Designing a nanobody against a stress-response A/B barrel protein

The target was a stress-response A/B barrel domain-containing protein from Actinomycetes.

Target sequence: MIVNLLRFRFRDDVTEAGRDAVLAAMRRTAGVESAAFGTVGRDLGDPAEGYTHAYCVGVADIAALERYLHDPVHLAGDDVILPSLARLSAVRFTDDADPETGAKMGELVRAKLEKYPDWERQLKAIPA

Starting nanobody (both chains are numbered sequentially): EVQLVESGGGLVQPGGSLRLSCAASGRTDSLRIMAWFRQAPGQEREFVAGIVLSIDITLYADSVRGRFTNSRDNSKNTLYLQMNSLRAEDTAVYYCAAQGAGRRLPDFAPEDFDYWGQGTLVTVSS

The two are predicted to dock like this:
């Protein structure tokens, strides 16, 4: 299992309808065929950390991760999601015993960024 | 360029129904978002309902949720607004609006929209 846990905050200039659109897009991405589980909702952590929401998805293995990263639902959703974020934190972890899992994941992420330069630009524009 | 033409406005009694249409023509394959706005006399334009075209997600203002339904006919390139259980407060000029690709923020404020129709008047009166 490979898990991707995001914490995020919306830009102040995003309307209520815009926030609803992002959350709906995230729910669809969390529900794609390659996702073993996924959800999005309110961040229950310390508000002083600067996050309001969290997204979590788990994929079974590296093959599922590749299908997840290139899923048309995920790609189209990110075009709505990424421009609307003022802050984004990402944590990835795995219970896979294969010591190469991290390197294989890193290769898949690099390949995605090279294939979709608009997505790379949108992602890198989000403040840390 | 994109042109938007609204139709279906009129006079209706409280509790009645109307169906608005927005016909889009031109380079509609470049559109990202379509929406309905309304403006009552002396008021600012307010969001009513919208759709993110690429992912087919429909959104509603709280004041119309459950009464209004946004829908689309892909073969006719037409956006519909079915308005049920109409109230006097729904009286306004209703505008169709669209956002092209390349806008920085895919959002639903009036300033986020590149193309606007002429408007169609809806009057809810006894």
């Amino acid at each position: 299992m490979i898990v991707n846990l995001l914490r995020f905050r919306f830009r102040d200039d995003v309307t209520e309808a815009g926030r609803d659109a992002v959350l709906a897009a995230m729910r669809r991405t969390a529900g794609v065929e390659s996702a073993a589980f996924g959800t999005v909702g309110r961040d229950l952590g310390d508000p002083a950390e600067g996050y309001t929401h969290a997204y979590c998805v788990g994929v079974a293995d590296i093959a599922a991760l590749e299908r997840y990263l290139h899923d048309p639902v995920h790609l189209a959703g990110d075009d709505v999601i990424l421009p609307s974020l003022a802050r984004l934190s990402a944590v990835r972890f795995t219970d896979d015993a294969d010591p190469e899992t991290g390197a294989k994941m890193g290769e898949l992420v690099r390949a995605k960024l090279e294939k979709y330069p608009d997505w790379e630009r949108q992602l890198k524009a989000i403040p840390a | 360029e994109v042109q938007l033409v609204e139709s279906g406005g009129g006079l209706v009694q409280p509790g009645g129904s109307l169906r608005l249409s927005c016909a889009a023509s031109g380079r509609t394959d470049s559109l990202r978002i379509m929406a309905w706005f309304r403006q009552a006399p002396g008021q600012e334009r307010e969001f009513v309902a919208g759709i993110v075209l690429s992912i087919d997600i429909t959104l509603y203002a709280d004041s119309v949720r459950g009464r209004f339904t946004n829908s689309r006919d892909n073969s006719k390139n037409t956006l519909y607004l079915q308005m049920n259980s109409l109230r006097a407060e729904d009286t306004a000029v209703y505008y169709c609006a669209a956002q092209g690709a390349g806008r920085r923020l895919p959002d639903f404020a009036p300033e986020d929209f590149d193309y606007w129709g002429q408007g169609t008047l809806v009057t809810v009166s006894s």

All structures and binding effects were computed rather than measured, and could be mistaken.

The first candidate carried L105M+F108L in the binder's CDR3 loop. In the starting design, which served as the reference, L105 lay against the target's V14 and S84, and F108 against its A17 and G18. Compared with the reference, the pair produced much looser predicted binding. The candidate could not be placed reliably on the target. Glycine and alanine leave a helix surface exposed, which a flat ring may cover better than leucine does.

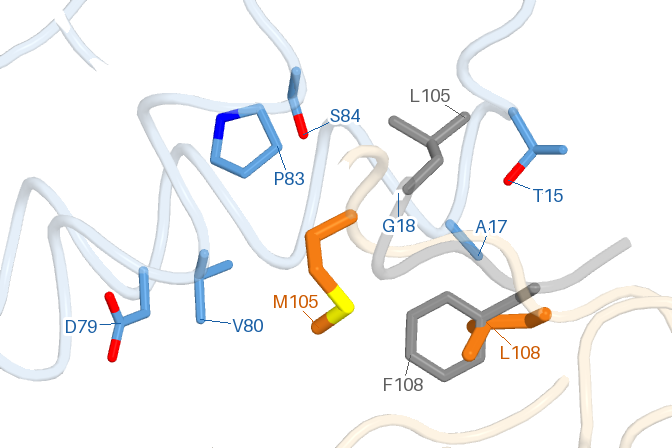
L105M+F108L near target residues T15, A17, G18, V80, P83 and S84, with old side chains gray, new ones orange and the target blue. Throughout, dashed lines are the polar contacts of just the one model drawn; the text counts only contacts that most of the models share.

D56Q+I57W altered CDR2, where D56 made a backbone hydrogen bond to the target's R28 and I57 rested on its A24, A25 and R28. The binder bearing these mutations was predicted to engage the target far less tightly than the reference. Q56 made no lasting contact, and W57 lay over target residues D20, A21 and A24 in a shifted pose. The binder's S54 now bonded to R28, but its F47, I55 and L59 lost contacts, suggesting that the bulky tryptophan had displaced it.

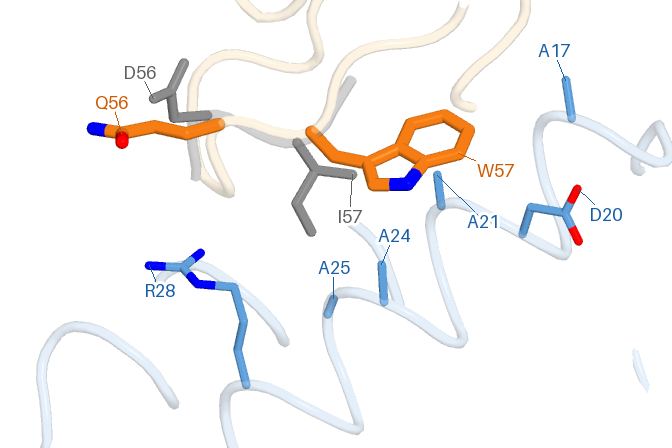
D56Q+I57W beside target residues D20, A21, A24, A25 and R28.

R32N+R104L replaced peripheral arginines: R32 in CDR1 grazed the target's D79, and R104 in CDR3 grazed its P83. After these mutations, the predicted affinity was much lower. No dependable pose emerged. Such light contacts explained little, although losing a positive charge near the acidic D79 may have mattered.

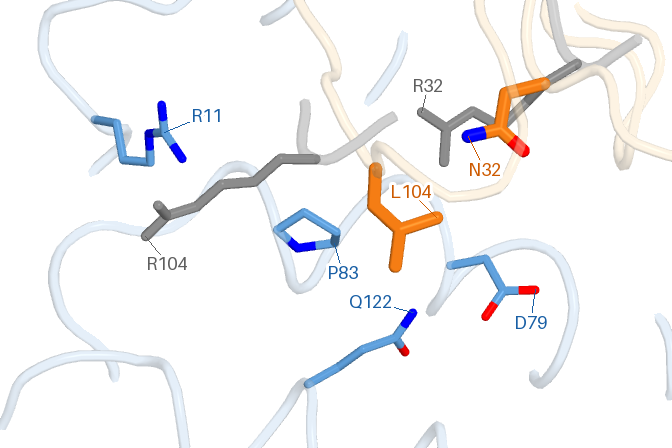
R32N+R104L with target residues R11, D79, P83 and Q122.

D107Y+F108Y changed neighbors in CDR3. D107 touched the target's V14 and T15 and hydrogen-bonded to T15 and to the backbone of T15 and G18, while F108 covered its A17 and G18. The predicted effect on binding was strongly negative. The complex was too uncertain to interpret, but tyrosine was probably too large to reproduce the aspartate's close hydrogen bonds.

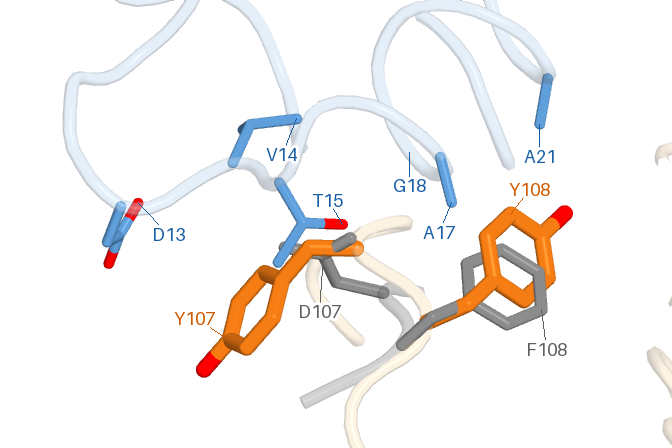
D107Y+F108Y near target residues V14, T15, A17 and G18.

R104P+D107N replaced the arginine skimming the target's P83 and the aspartate bonded to its T15 and G18. The best guess from the modelling was that the pair strengthened binding, and this candidate became the reference. P104 still only brushed P83. N107 kept the contacts with V14 and T15, and traded the backbone bond to G18 for one to the target's D13. Asparagine is about the size of aspartate but can donate hydrogen bonds and brings no negative charge toward D13. That may explain the gain, though proline could also have stiffened CDR3.

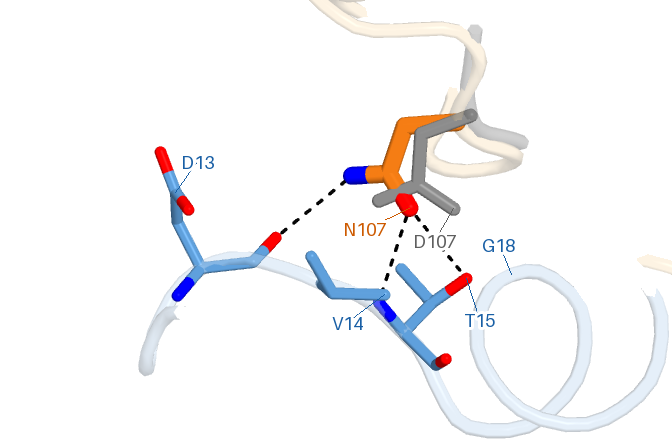
D107N with target residues D13, V14, T15 and G18.

L59H+N107Q changed the CDR2 leucine lying on the target's D20 and A21, and the asparagine bonded to its D13 and T15. According to the structural model, the mutations greatly decreased binding. No trustworthy arrangement was found. Glutamine's extra carbon may have pushed the amide out of register, and histidine may have fitted the helix poorly.

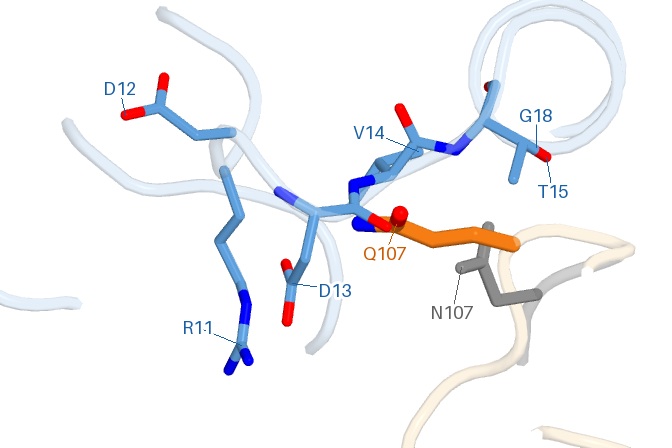
N107Q, overlaid on the reference pose, near target residues D13, V14, T15 and G18.

In L59N+L105V, the outgoing leucines touched the target's D20 and A21 (L59) and its D13, V14 and S84 (L105). Against the reference, the pair gave far looser modelled binding. N59 hydrogen-bonded to the backbone of the target's A17, and V105 met only its R11. The new bond apparently could not repay the packing lost by both shorter side chains.

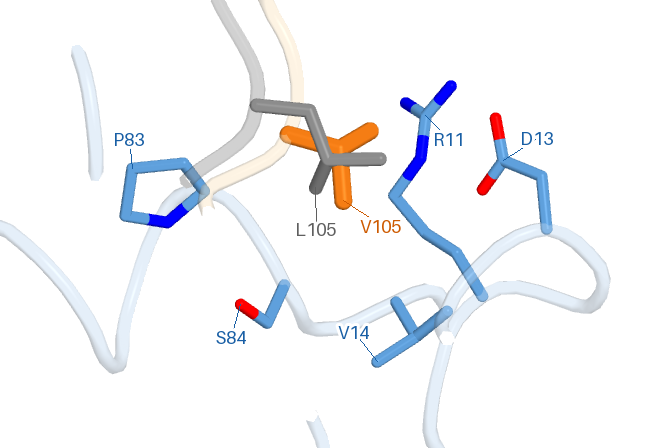
L105V among target residues R11, D13, V14, P83 and S84.

D56F+I57Y+P106G reached into both CDR2 and CDR3. D56 now only skimmed the target's R28, I57 lay on its A24, A25 and R28, and P106 on its V80 and P83. This binder was expected to hold the target much less tightly than the reference. Its position was unresolved. Aromatic rings may have crowded the helix, while glycine would remove a nonpolar contact and loosen CDR3.

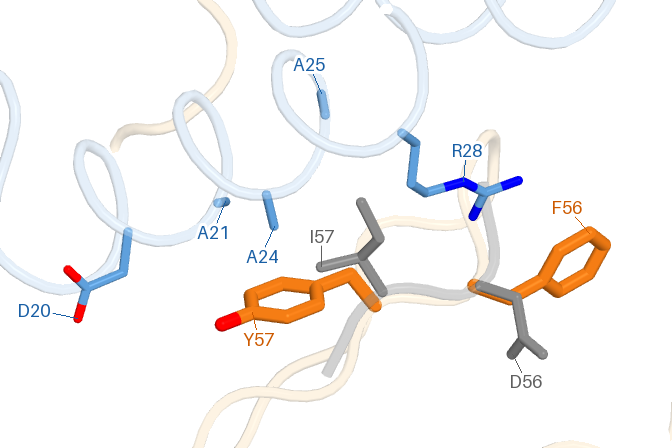
D56F+I57Y near target residues A21, A24, A25 and R28.

L59P+F108W replaced residues lying along one target helix, L59 on D20 and A21, and F108 on A17 and G18. Afterward, the computed affinity was far lower. No credible complex formed. Proline could have distorted the binder's backbone, and tryptophan could have overfilled the space above G18.

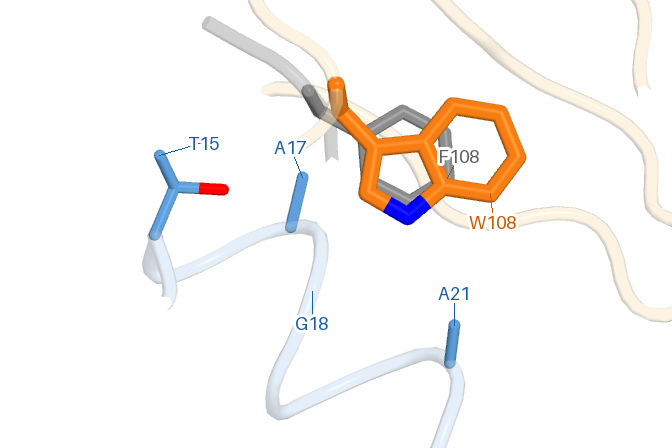
F108W beside target residues T15, A17, G18 and A21.

I57V+F108L trimmed the side chains covering the target's A24, A25 and R28 (I57) and its A17 and G18 (F108). The modelled effect on binding was sharply negative. The binder found no well-defined position. Both replacements were hydrophobic, so size and shape seemed to matter along this helix as well.

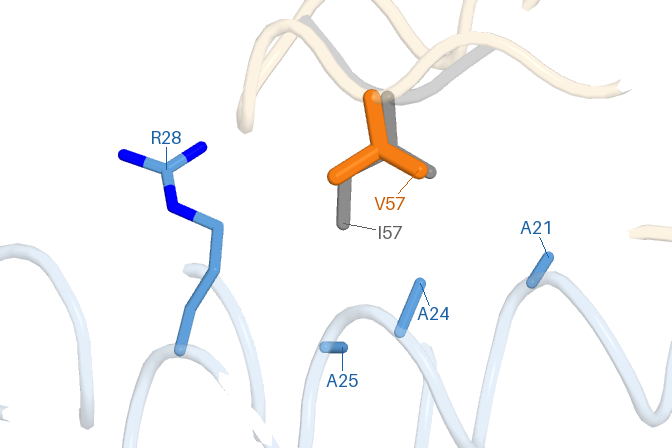
I57V beside target residues A21, A24, A25 and R28.

P106L+F108V changed the proline against the target's V80 and P83 and the ring over its A17 and G18. The calculations suggested that the pair weakened binding greatly. L106 retained only V80, and V108 scarcely reached A17. Elsewhere, the binder's F47 and L59 lost contact with A17 and D20, respectively, and its N107 lost a hydrogen bond to T15. A poor local fit had apparently unsettled the wider interface.

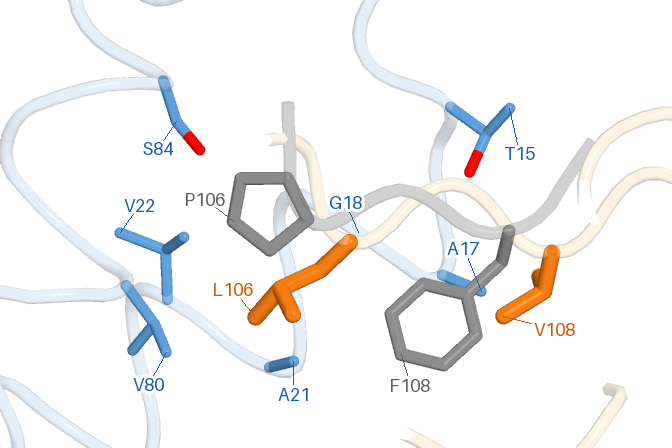
P106L+F108V with target residues A17, G18, A21, V80 and S84.

P104T+F108D exchanged the proline at the edge of the target's P83 and the phenylalanine on its A17 and G18. In the structural model, binding decreased steeply. The pose was uncertain, but burying a charge against this nonpolar patch would probably be costly.

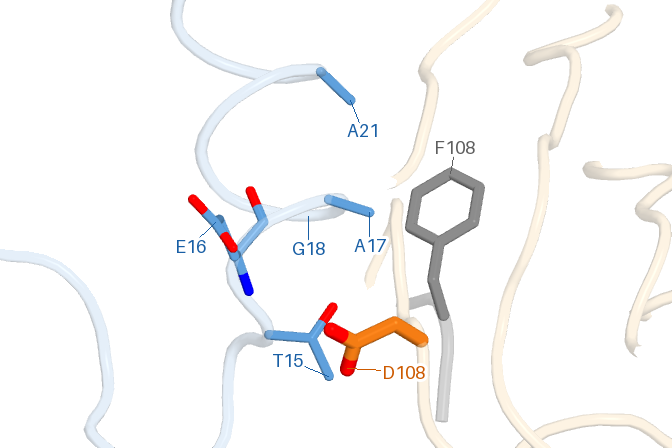
F108D, overlaid on the reference pose, near target residues E16, A17, G18 and A21.

V52F+F108S enlarged a CDR2 residue in light contact with the target's A21 and V80 and shrank the one covering its A17 and G18. Relative to the reference, the pair produced much looser predicted binding. No reliable placement resulted. Serine likely left the patch uncovered, and extra bulk at position 52 evidently did not compensate.

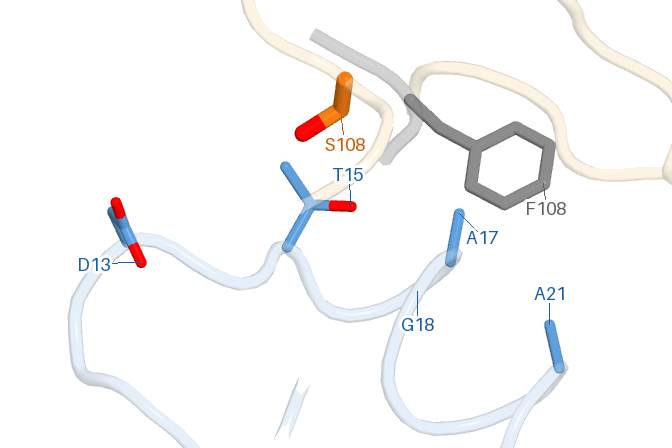
F108S near target residues T15, A17, G18 and A21.

L105F+P106W put rings in place of the leucine touching the target's D13, V14 and S84 and the proline touching its V80 and P83. The resulting binder was predicted to engage far less tightly than the reference. It could not be docked convincingly, perhaps because adjacent rings were too bulky for the space between the target's loop and helix.

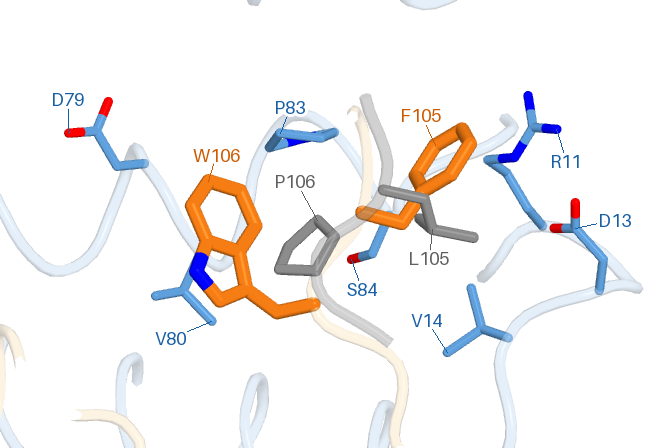
L105F+P106W among target residues D13, V14, V80, P83 and S84.

P104L+L105R+P106V rewrote that stretch of CDR3, where P104 brushed the target's P83, L105 met its D13, V14 and S84, and P106 met its V80 and P83. After these mutations, the predicted affinity was higher, and the candidate became the reference. R105 formed a salt bridge with D13 and lay along V14, P83 and S84, despite the nearby positive charge of the target's R11. V106 kept V80, and L104 remained peripheral. The binder's R32 also gained a salt bridge with the target's D79, while its N107 lost packing against T15. The charge pairs plausibly drove the gain, though no mutation was tested alone.

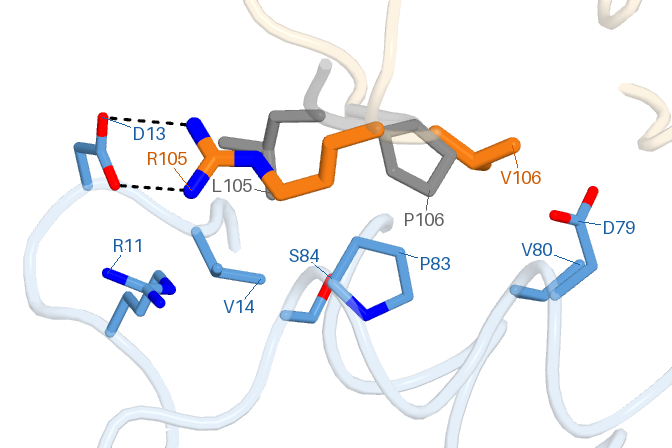
L105R+P106V with target residues R11, D13, V14, V80, P83 and S84.

V52Y+R105H+F108Q replaced the valine grazing the target's A21 and V80, the arginine paired with its D13, and the ring on its A17 and G18. The expected effect on binding was strongly negative. The model settled on no clear pose. Histidine, shorter and mostly uncharged, probably could not sustain the salt bridge, and the other mutations added polar groups near nonpolar surfaces.

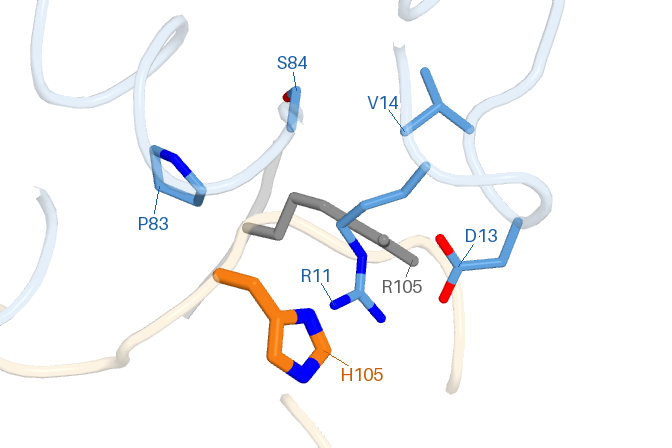
R105H near target residues R11, D13, V14, P83 and S84.

I55L+L104P paired a CDR2 change with a return to proline. I55 touched the target's A76 and V80 and made a backbone hydrogen bond to its R28, while L104 skimmed its P83. The modelling suggested that the pair strengthened binding, making this candidate the reference. L55 kept the bond and touched target residues A25, V73 and A76, and P104 stayed peripheral. The binder's R105 gained a hydrogen bond to the P83 backbone but left V14, and its I57 left R28. Leucine's branching may have fitted better between the target's helices, although proline may have contributed.

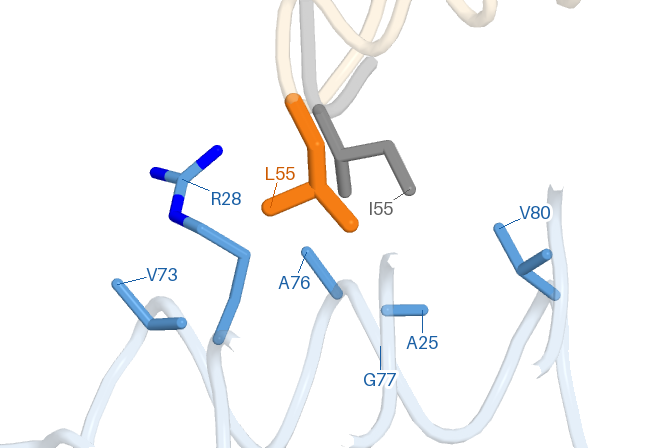
I55L among target residues A25, R28, V73, A76 and V80.

R105S+N107K+A109T changed the arginine linking the target's D13 and P83, the asparagine bonded to its D13 and T15, and an alanine brushing T15. According to the structural model, binding fell greatly. S105 merely touched P83, and T109 stayed marginal. K107 took over the salt bridge with D13 and had a backbone hydrogen bond to T15, but this apparently could not replace the network that arginine and asparagine had made together.

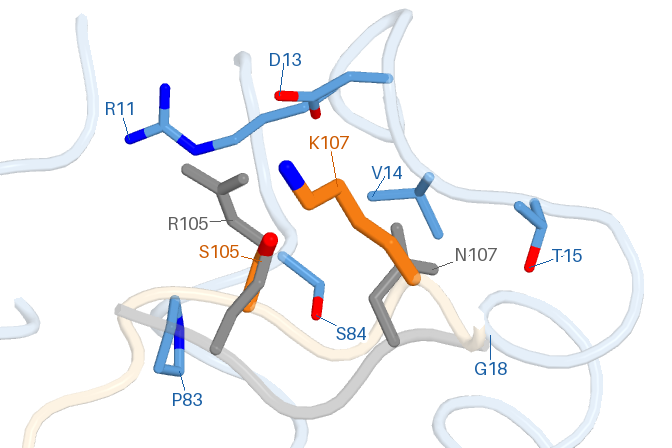
R105S+N107K near target residues D13, V14, T15, P83 and S84.

The best design was therefore the I55L+L104P candidate, which differed from the start by I55L+R104P+L105R+P106V+D107N. It had a confidently modelled interface and was predicted to bind far better than the starting nanobody.

Final sequence: EVQLVESGGGLVQPGGSLRLSCAASGRTDSLRIMAWFRQAPGQEREFVAGIVLSLDITLYADSVRGRFTNSRDNSKNTLYLQMNSLRAEDTAVYYCAAQGAGRPRVNFAPEDFDYWGQGTLVTVSS

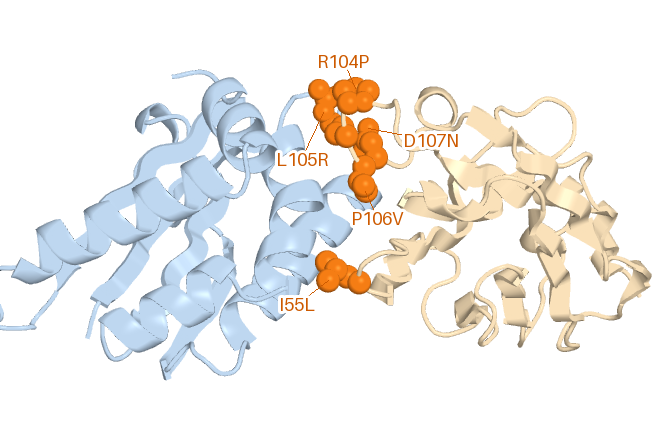
The final complex, with the target pale blue, the binder pale orange and the side chains that differ from the start as orange spheres.

For this target, the predictions favored close-fitting nonpolar side chains on the helices: binder L55 against target A25, V73 and A76, I57 against A24 and A25, L59 against D20 and A21, and V106 against V80. They also favored keeping the binder's F108 over A17 and G18, with its framework F47 beside A17. At the polar edges, they favored a short amide at binder position 107 for the target's D13 and T15, and arginines at positions 105 and 32 for its D13 and D79. Proline suited position 104, which made little contact.

The predictions disfavored aromatic bulk at binder positions 52, 56, 57, 105 and 106, polar residues or proline at 59, longer side chains at 107, and every replacement tried for F108. Because mutations always came in groups, these preferences remained inferences about the individual positions.